The target is a DUF402 domain-containing protein from Eubacteriales, and the sequence used may be a single domain of it.

Target sequence: MISMSSNGNIKLWTAQSKIVVDTIESKGIYHVKREFILNKYREISKLFLEPYDWFVGRASKIITPPPGAEYAIWMYANPGMISNYGPGDYIIEAEVPRDNVLMLDEGKWLRILNLSYIPLDSKDEERFKNSIREYGLTHDSQAYTSNFYPALKREITRSWDRLFDDSIKLSEFRMGALWELKREWIKEISEPK

Starting binder, a 126-residue nanobody: QVQLVESGGGLVQAGGSLRLSCAASGRTISDYIVGWFRQAPGKEREIVGAIRAISDETYYADSVRGRVTISRDYAQNTVYLQMNSLKPEDTAVYYCAAAPAFIPLSDPSSLLYNYWGQGTQVTVSS

The site combines a hydrophobic patch, formed by the target's Ile44, Leu47, Phe48 and Leu115, with polar neighbours that include Tyr76, Ser83, Asn114 and His139. In the starting design, the nanobody's CDR3 covers the patch, CDR1 reaches the target's Leu110 and His139, and the N-terminal framework lies by the target's Tyr76 and Ser83. Numbering is sequential along each chain rather than by an antibody scheme, and all mutations are in the binder. Every structure and binding effect described here comes from evaluating modelled interfaces, not from measurement.

The first candidate changes alanine 101 to methionine in CDR3, and the starting design is predicted to remain the better binder. Ala101 only grazes the target's Asn114, and the methionine variant has no reliable pose. There may be too little room for a long side chain here.

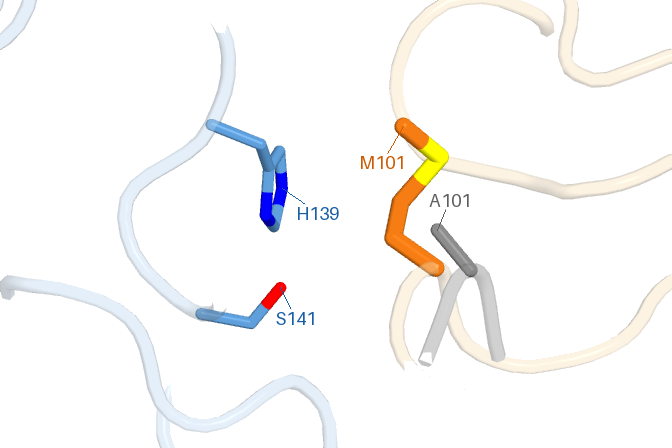
Alanine 101 to methionine near the target's His139 and Ser141, with the old side chain gray, the new one orange and target residues blue. Only one of the repeated predictions is pictured each time, with dashes for its possible hydrogen bonds; the text goes by what most predictions agree on, which may be fewer bonds.

The variant with phenylalanine 102 to tryptophan and leucine 111 to isoleucine, both in CDR3, is expected to bind more weakly than the running best. Phe102 nestles among the target's Leu47, Phe48, Asn114, Leu115 and Ser141, while Leu111 merely brushes the target's Lys40 and Tyr41. The variant cannot be placed with confidence. The larger indole may overfill the pocket, but the two mutations are not separated.

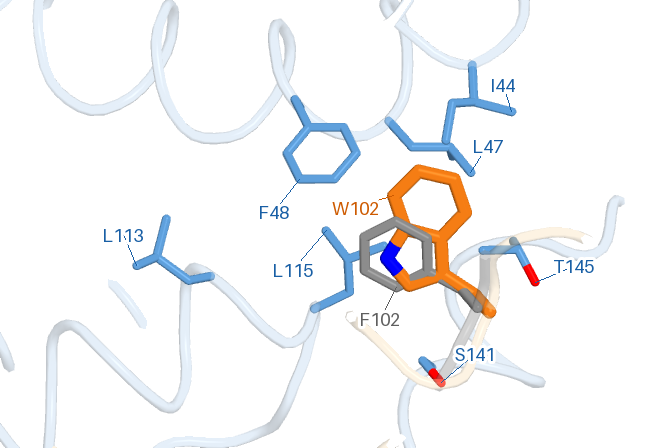
Phenylalanine 102 to tryptophan, laid onto the earlier pose, among target residues including Leu47, Phe48 and Leu115.

With proline 100 to leucine and asparagine 114 to threonine in CDR3, the next candidate looks, in the model, like a worse binder than the running best. Pro100 rests against the target's Phe48, and the binder's Asn114 lightly touches the target's Lys40, Tyr41, Phe48, Ser83 and Asn84. No dependable pose emerges, and either mutation, or their combination, could be responsible.

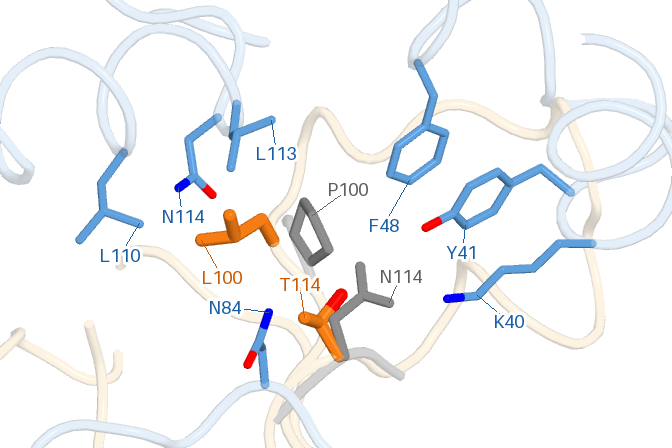
Asparagine 114 to threonine and proline 100 to leucine, laid onto the earlier pose, near the target's Tyr41, Phe48 and Leu113.

Provided isoleucine 54 to serine in CDR2 and leucine 111 to arginine in CDR3 are present, the binder's predicted hold tightens greatly. Ile54 only skims the target's Thr138, whereas Ser54 sits against it. Arg111 turns a marginal contact into a hydrogen bond to the backbone of the target's Lys40 and lies along Lys40 and Arg42, despite sharing the latter's charge. The binder's Gln1 loses its packing against the target's Glu106. Polar side chains plausibly suit these polar margins better, although neither mutation can be credited alone. Both are carried forward in the new running best.

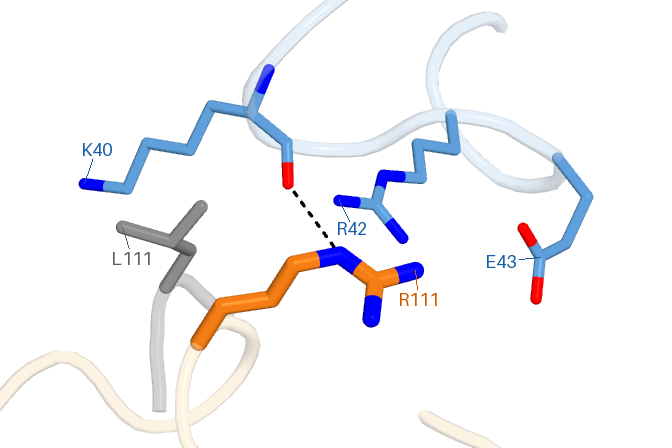
Leucine 111 to arginine beside the target's Lys40, Arg42 and Glu43.

Serine 54 to phenylalanine leaves the predicted hold about as it was. The pose shifts, and the ring meets the target's Leu110, Arg111 and Asn114 instead of Thr138. The binder's Arg27 gains contacts with the target's Met81 and Glu106, but Gln1 loses its packing with the target's Tyr76 and Met81, and Asp31 its hydrogen bond to the target's His139. Gains and losses appear to cancel, and Ser54 is retained.

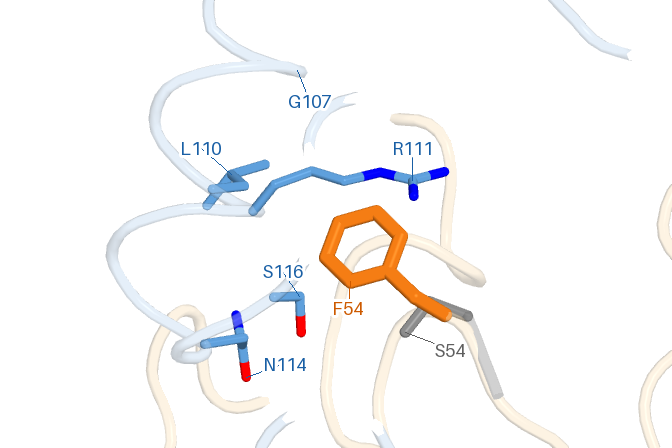
Serine 54 to phenylalanine, with the old binder laid onto the new pose, near the target's Leu110, Arg111 and Asn114.

Together, serine 55 to glycine in CDR2 and phenylalanine 102 to isoleucine greatly weaken computed binding. Ser55 has only a faint contact with the target's Thr138, whereas Phe102 fills the hydrophobic pocket. The variant's placement is uncertain. A branched aliphatic group may be a poor substitute for the ring, and glycine may also make CDR2 more flexible.

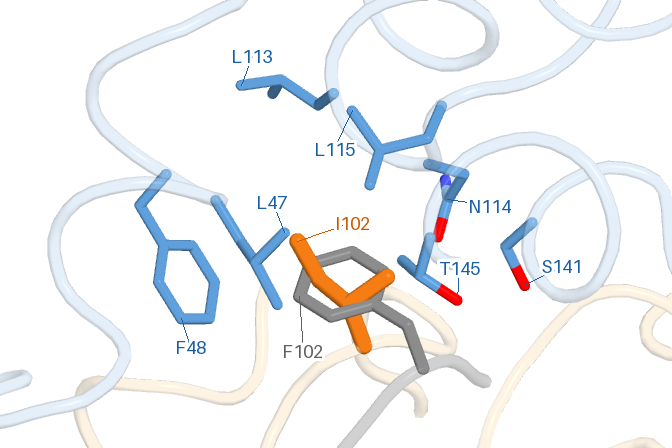
Phenylalanine 102 to isoleucine among target residues including Leu47, Phe48 and Leu115.

If serine 54 to aspartate and alanine 101 to glycine are introduced, the running best is predicted to remain the better binder. In a shifted pose, Asp54 trades the target's Thr138 for a salt bridge with Lys129, close to the like-charged Glu125. Ala101 lies against the target's His139 in the running best, but Gly101 only brushes the target's Phe48, Leu113 and Asn114. The Asp31 hydrogen bond and Gln1's packing against the target's Tyr76 are also lost, and the salt bridge apparently does not compensate.

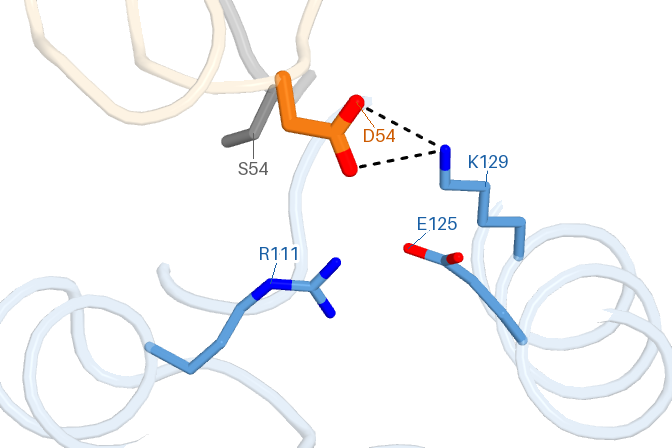
Serine 54 to aspartate, with the old binder laid onto the new pose, near the target's Arg111, Glu125 and Lys129.

The phenylalanine 102 to leucine variant is expected to show much weaker binding than the running best. The ring's contacts around the target's Leu47, Phe48 and Leu115 give way to an unresolved pose. This mutation stands alone and keeps the position hydrophobic, which suggests that the pocket needs the size and flat shape of the phenyl ring.

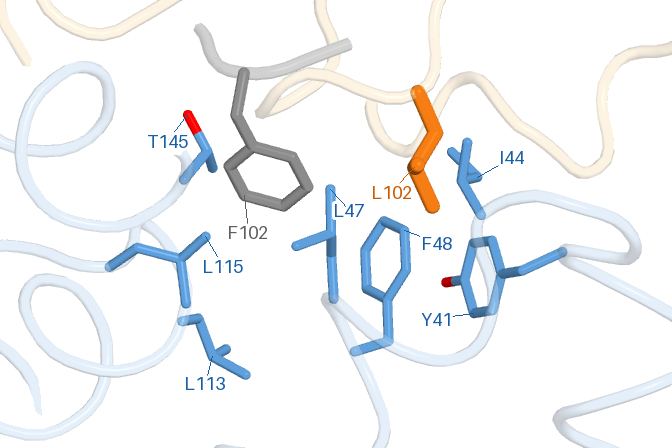
Phenylalanine 102 to leucine, laid onto the earlier pose, near the target's Leu47, Phe48 and Leu115.

The candidate with proline 104 to valine and arginine 111 to lysine, both in CDR3, looks like a far worse binder by prediction. Pro104 just reaches the target's Ile44, and Arg111 bonds to the backbone of the target's Lys40. The model finds no convincing arrangement for the variant. Lysine keeps the charge but lacks the guanidinium's hydrogen-bonding geometry, while valine removes a constraint on the loop; either could matter.

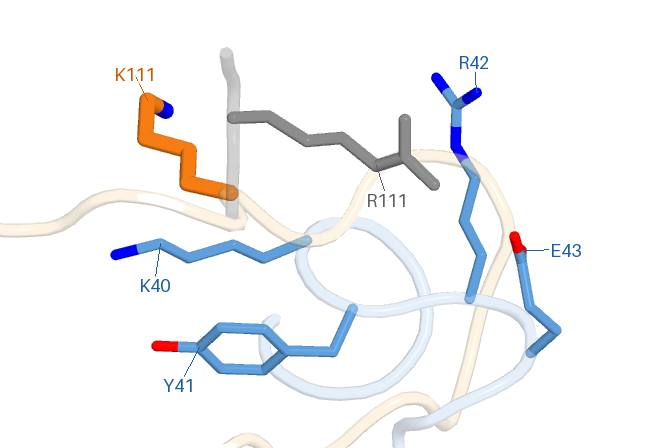
Arginine 111 to lysine, laid onto the earlier pose, beside the target's Lys40, Tyr41, Arg42 and Glu43.

With aspartate 31 to glutamine in CDR1 and phenylalanine 102 to isoleucine, the modelled hold loosens sharply. Asp31 hydrogen-bonds to the target's His139, so two established contacts are altered at once, and no trustworthy pose results. Given the leucine result, losing the ring might suffice to explain this.

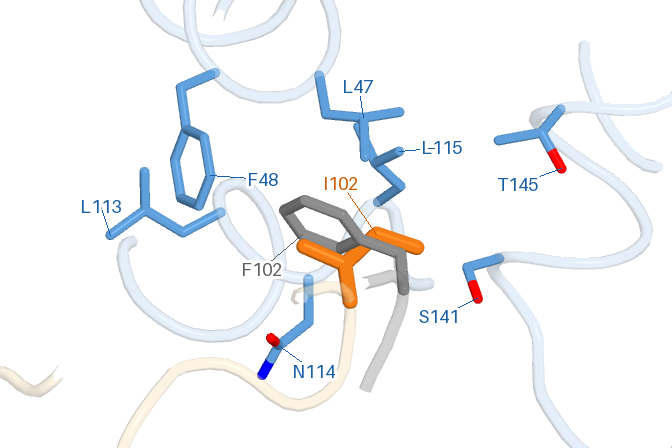
Phenylalanine 102 to isoleucine near the target's Leu47, Phe48, Leu115 and Ser141.

Pairing aspartate 31 to glutamine with aspartate 107 to arginine in CDR3 leaves the predicted hold much looser. Asp107 sits near the target's Glu43, so reversing its charge might seem helpful, yet the variant has no well-defined pose. Disturbing the bond to the target's His139 may be costly, or arginine may be unwelcome so near the target's Arg42.

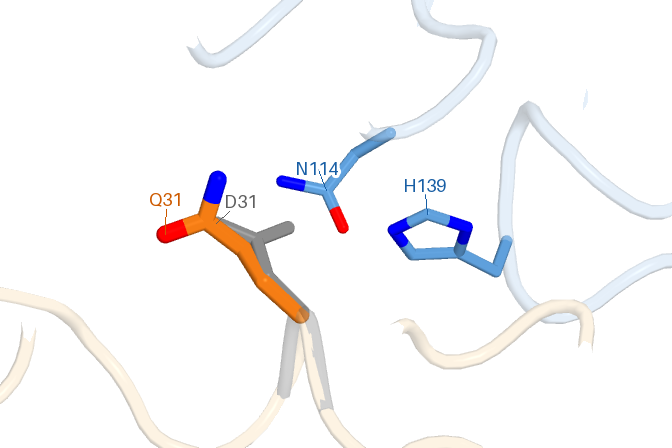
Aspartate 31 to glutamine, laid onto the earlier pose, near the target's Asn114 and His139.

Tyrosine 32 to threonine in CDR1, with tyrosine 115 to leucine in CDR3, weakens predicted binding. Tyr32 grazes the target's Asn114, while Thr32 makes no consistent contact. Tyr115 covers the target's Ser83 and Asn84, but Leu115 reaches only Ser83. Ala101 gains a backbone hydrogen bond to the target's Asn114, whereas the binder's Asn114 loses one to the target's Tyr41, and Gln1 no longer rests against the target's Tyr76. The smaller side chains seem to leave a thinner interface.

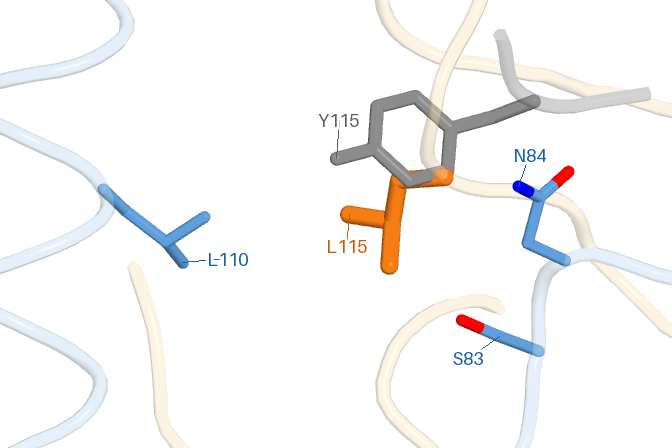
Tyrosine 115 to leucine near the target's Ser83, Asn84 and Leu110.

If aspartate 31 to serine and arginine 111 to phenylalanine are made, the running best is expected to be by far the better binder. The original residues hydrogen-bond to the target's His139 and Lys40 backbone, respectively, and the variant cannot be positioned reliably. Serine may be too short, and a phenyl ring cannot donate arginine's hydrogen bond.

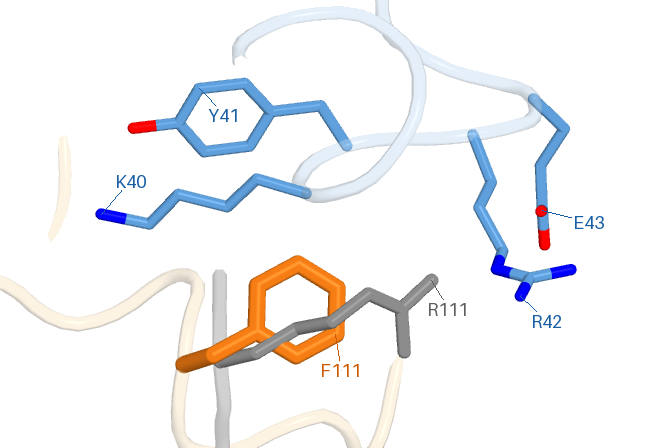
Arginine 111 to phenylalanine beside the target's Lys40, Tyr41, Arg42 and Glu43.

The variant with aspartate 31 to leucine and isoleucine 103 to methionine in CDR3 is predicted to show far weaker binding. Leucine has no polar group for the target's His139, and flexible methionine replaces a branched side chain seated against the target's Ile44 and Phe48. With the pose in doubt, the cost cannot be apportioned.

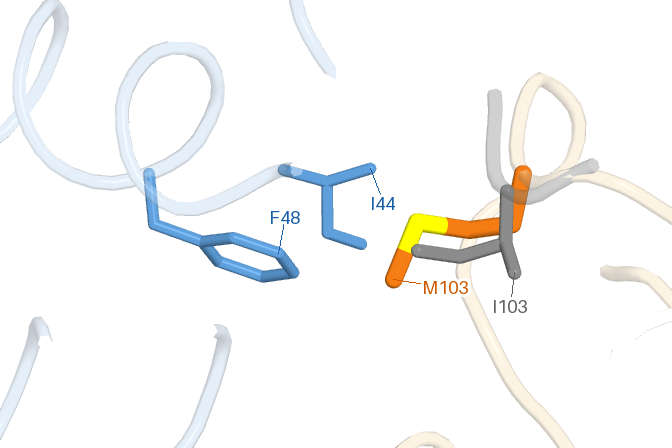
Isoleucine 103 to methionine, laid onto the earlier pose, beside the target's Ile44 and Phe48.

With serine 30 to lysine in CDR1 and tyrosine 115 to lysine, the candidate looks like a much worse binder in the model. Ser30 is at the fringe of the target's His139, and Tyr115 lies over the target's Ser83 and Asn84. No credible pose is obtained. A flexible, charged chain may replace the tyrosine's broad face poorly, though Lys30 could also contribute.

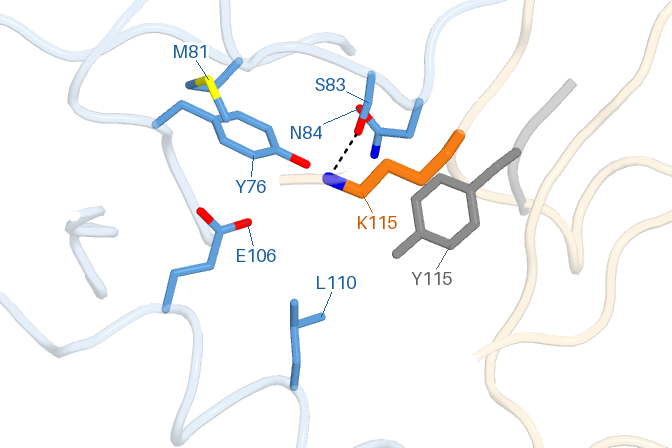
Tyrosine 115 to lysine near target residues including Tyr76, Ser83 and Asn84.

With serine 55 to leucine alone, the predicted hold loosens greatly. Ser55 scarcely meets the target's Thr138, yet the variant has no settled pose. That slight contact does not explain so large an effect; leucine may crowd the site or distort CDR2.

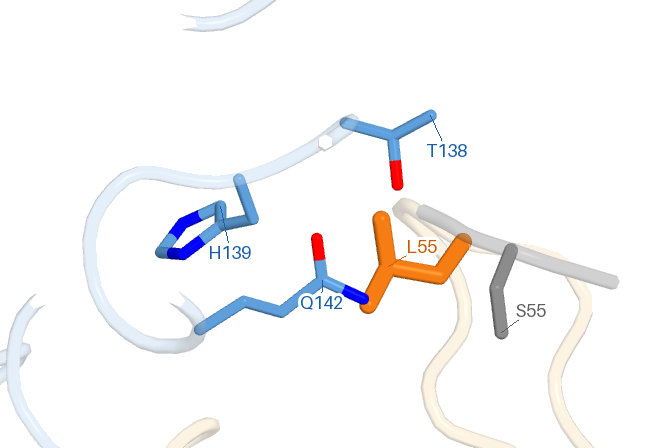
Serine 55 to leucine near the target's Thr138, His139 and Gln142.

Proline 100 to leucine on its own leaves the predicted hold much tighter. Pro100 contacts only the target's Phe48, while Leu100 also reaches the target's Leu113 and Asn114, plausibly filling spare hydrophobic space. Gln1 gains hydrogen bonds and packing with the target's Asn84 but loses packing with Met81, and Gln3 loses its bond to the backbone of the target's Gly80. The earlier candidate with this leucine also carried Thr114 and lacked Ser54 and Arg111, so either difference could account for the contrast. Leu100 is carried forward.

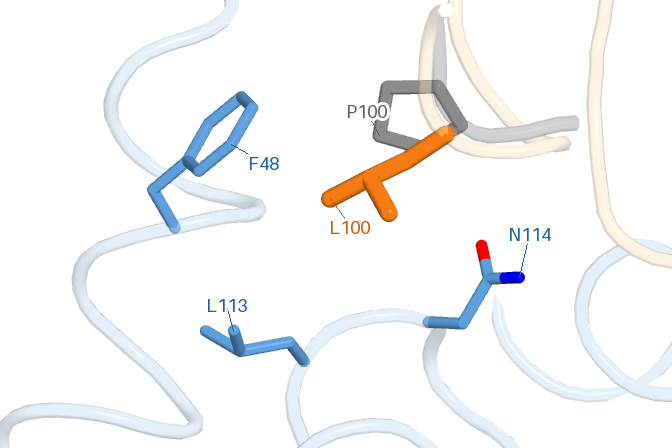
Proline 100 to leucine beside the target's Phe48, Leu113 and Asn114.

The best design overall carries Ser54, Leu100 and Arg111. It has a confidently modelled interface and is predicted to bind far better than the starting design.

Final sequence: QVQLVESGGGLVQAGGSLRLSCAASGRTISDYIVGWFRQAPGKEREIVGAIRASSDETYYADSVRGRVTISRDYAQNTVYLQMNSLKPEDTAVYYCAAALAFIPLSDPSSRLYNYWGQGTQVTVSS

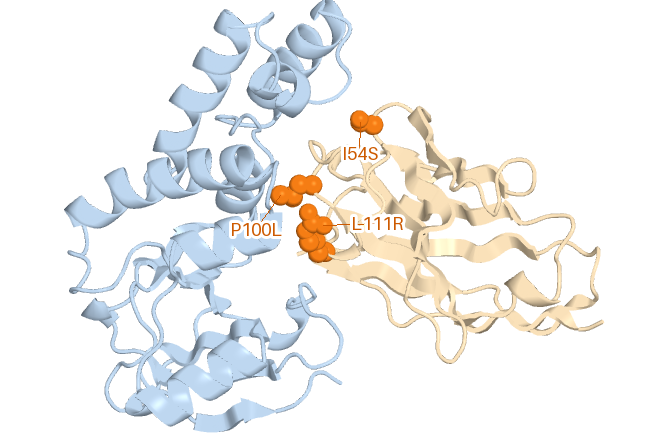
The whole final complex, with the target pale blue, the binder pale orange and the side chains that differ from the start as orange spheres.

The predictions favor a closely fitted hydrophobic CDR3 core: phenylalanine at 102 among the target's Leu47, Phe48 and Leu115, leucine at 100 against the target's Phe48 and Leu113, and Ile103 alongside. Around it they favor polar contacts, with Arg111 reaching the backbone of the target's Lys40, Asp31 the target's His139, and Ser54 the target's Thr138, while Tyr115 and the N-terminus cover the target's Ser83 and Asn84. The preferences at 31, 103, 111 and 115 rest on paired mutations and are less certain, and position 54 also tolerates phenylalanine in a shifted pose. The clearest things to avoid are replacing the ring at 102 with an aliphatic group and putting bulky side chains at 55 or 101, where serine and alanine are predicted to serve better.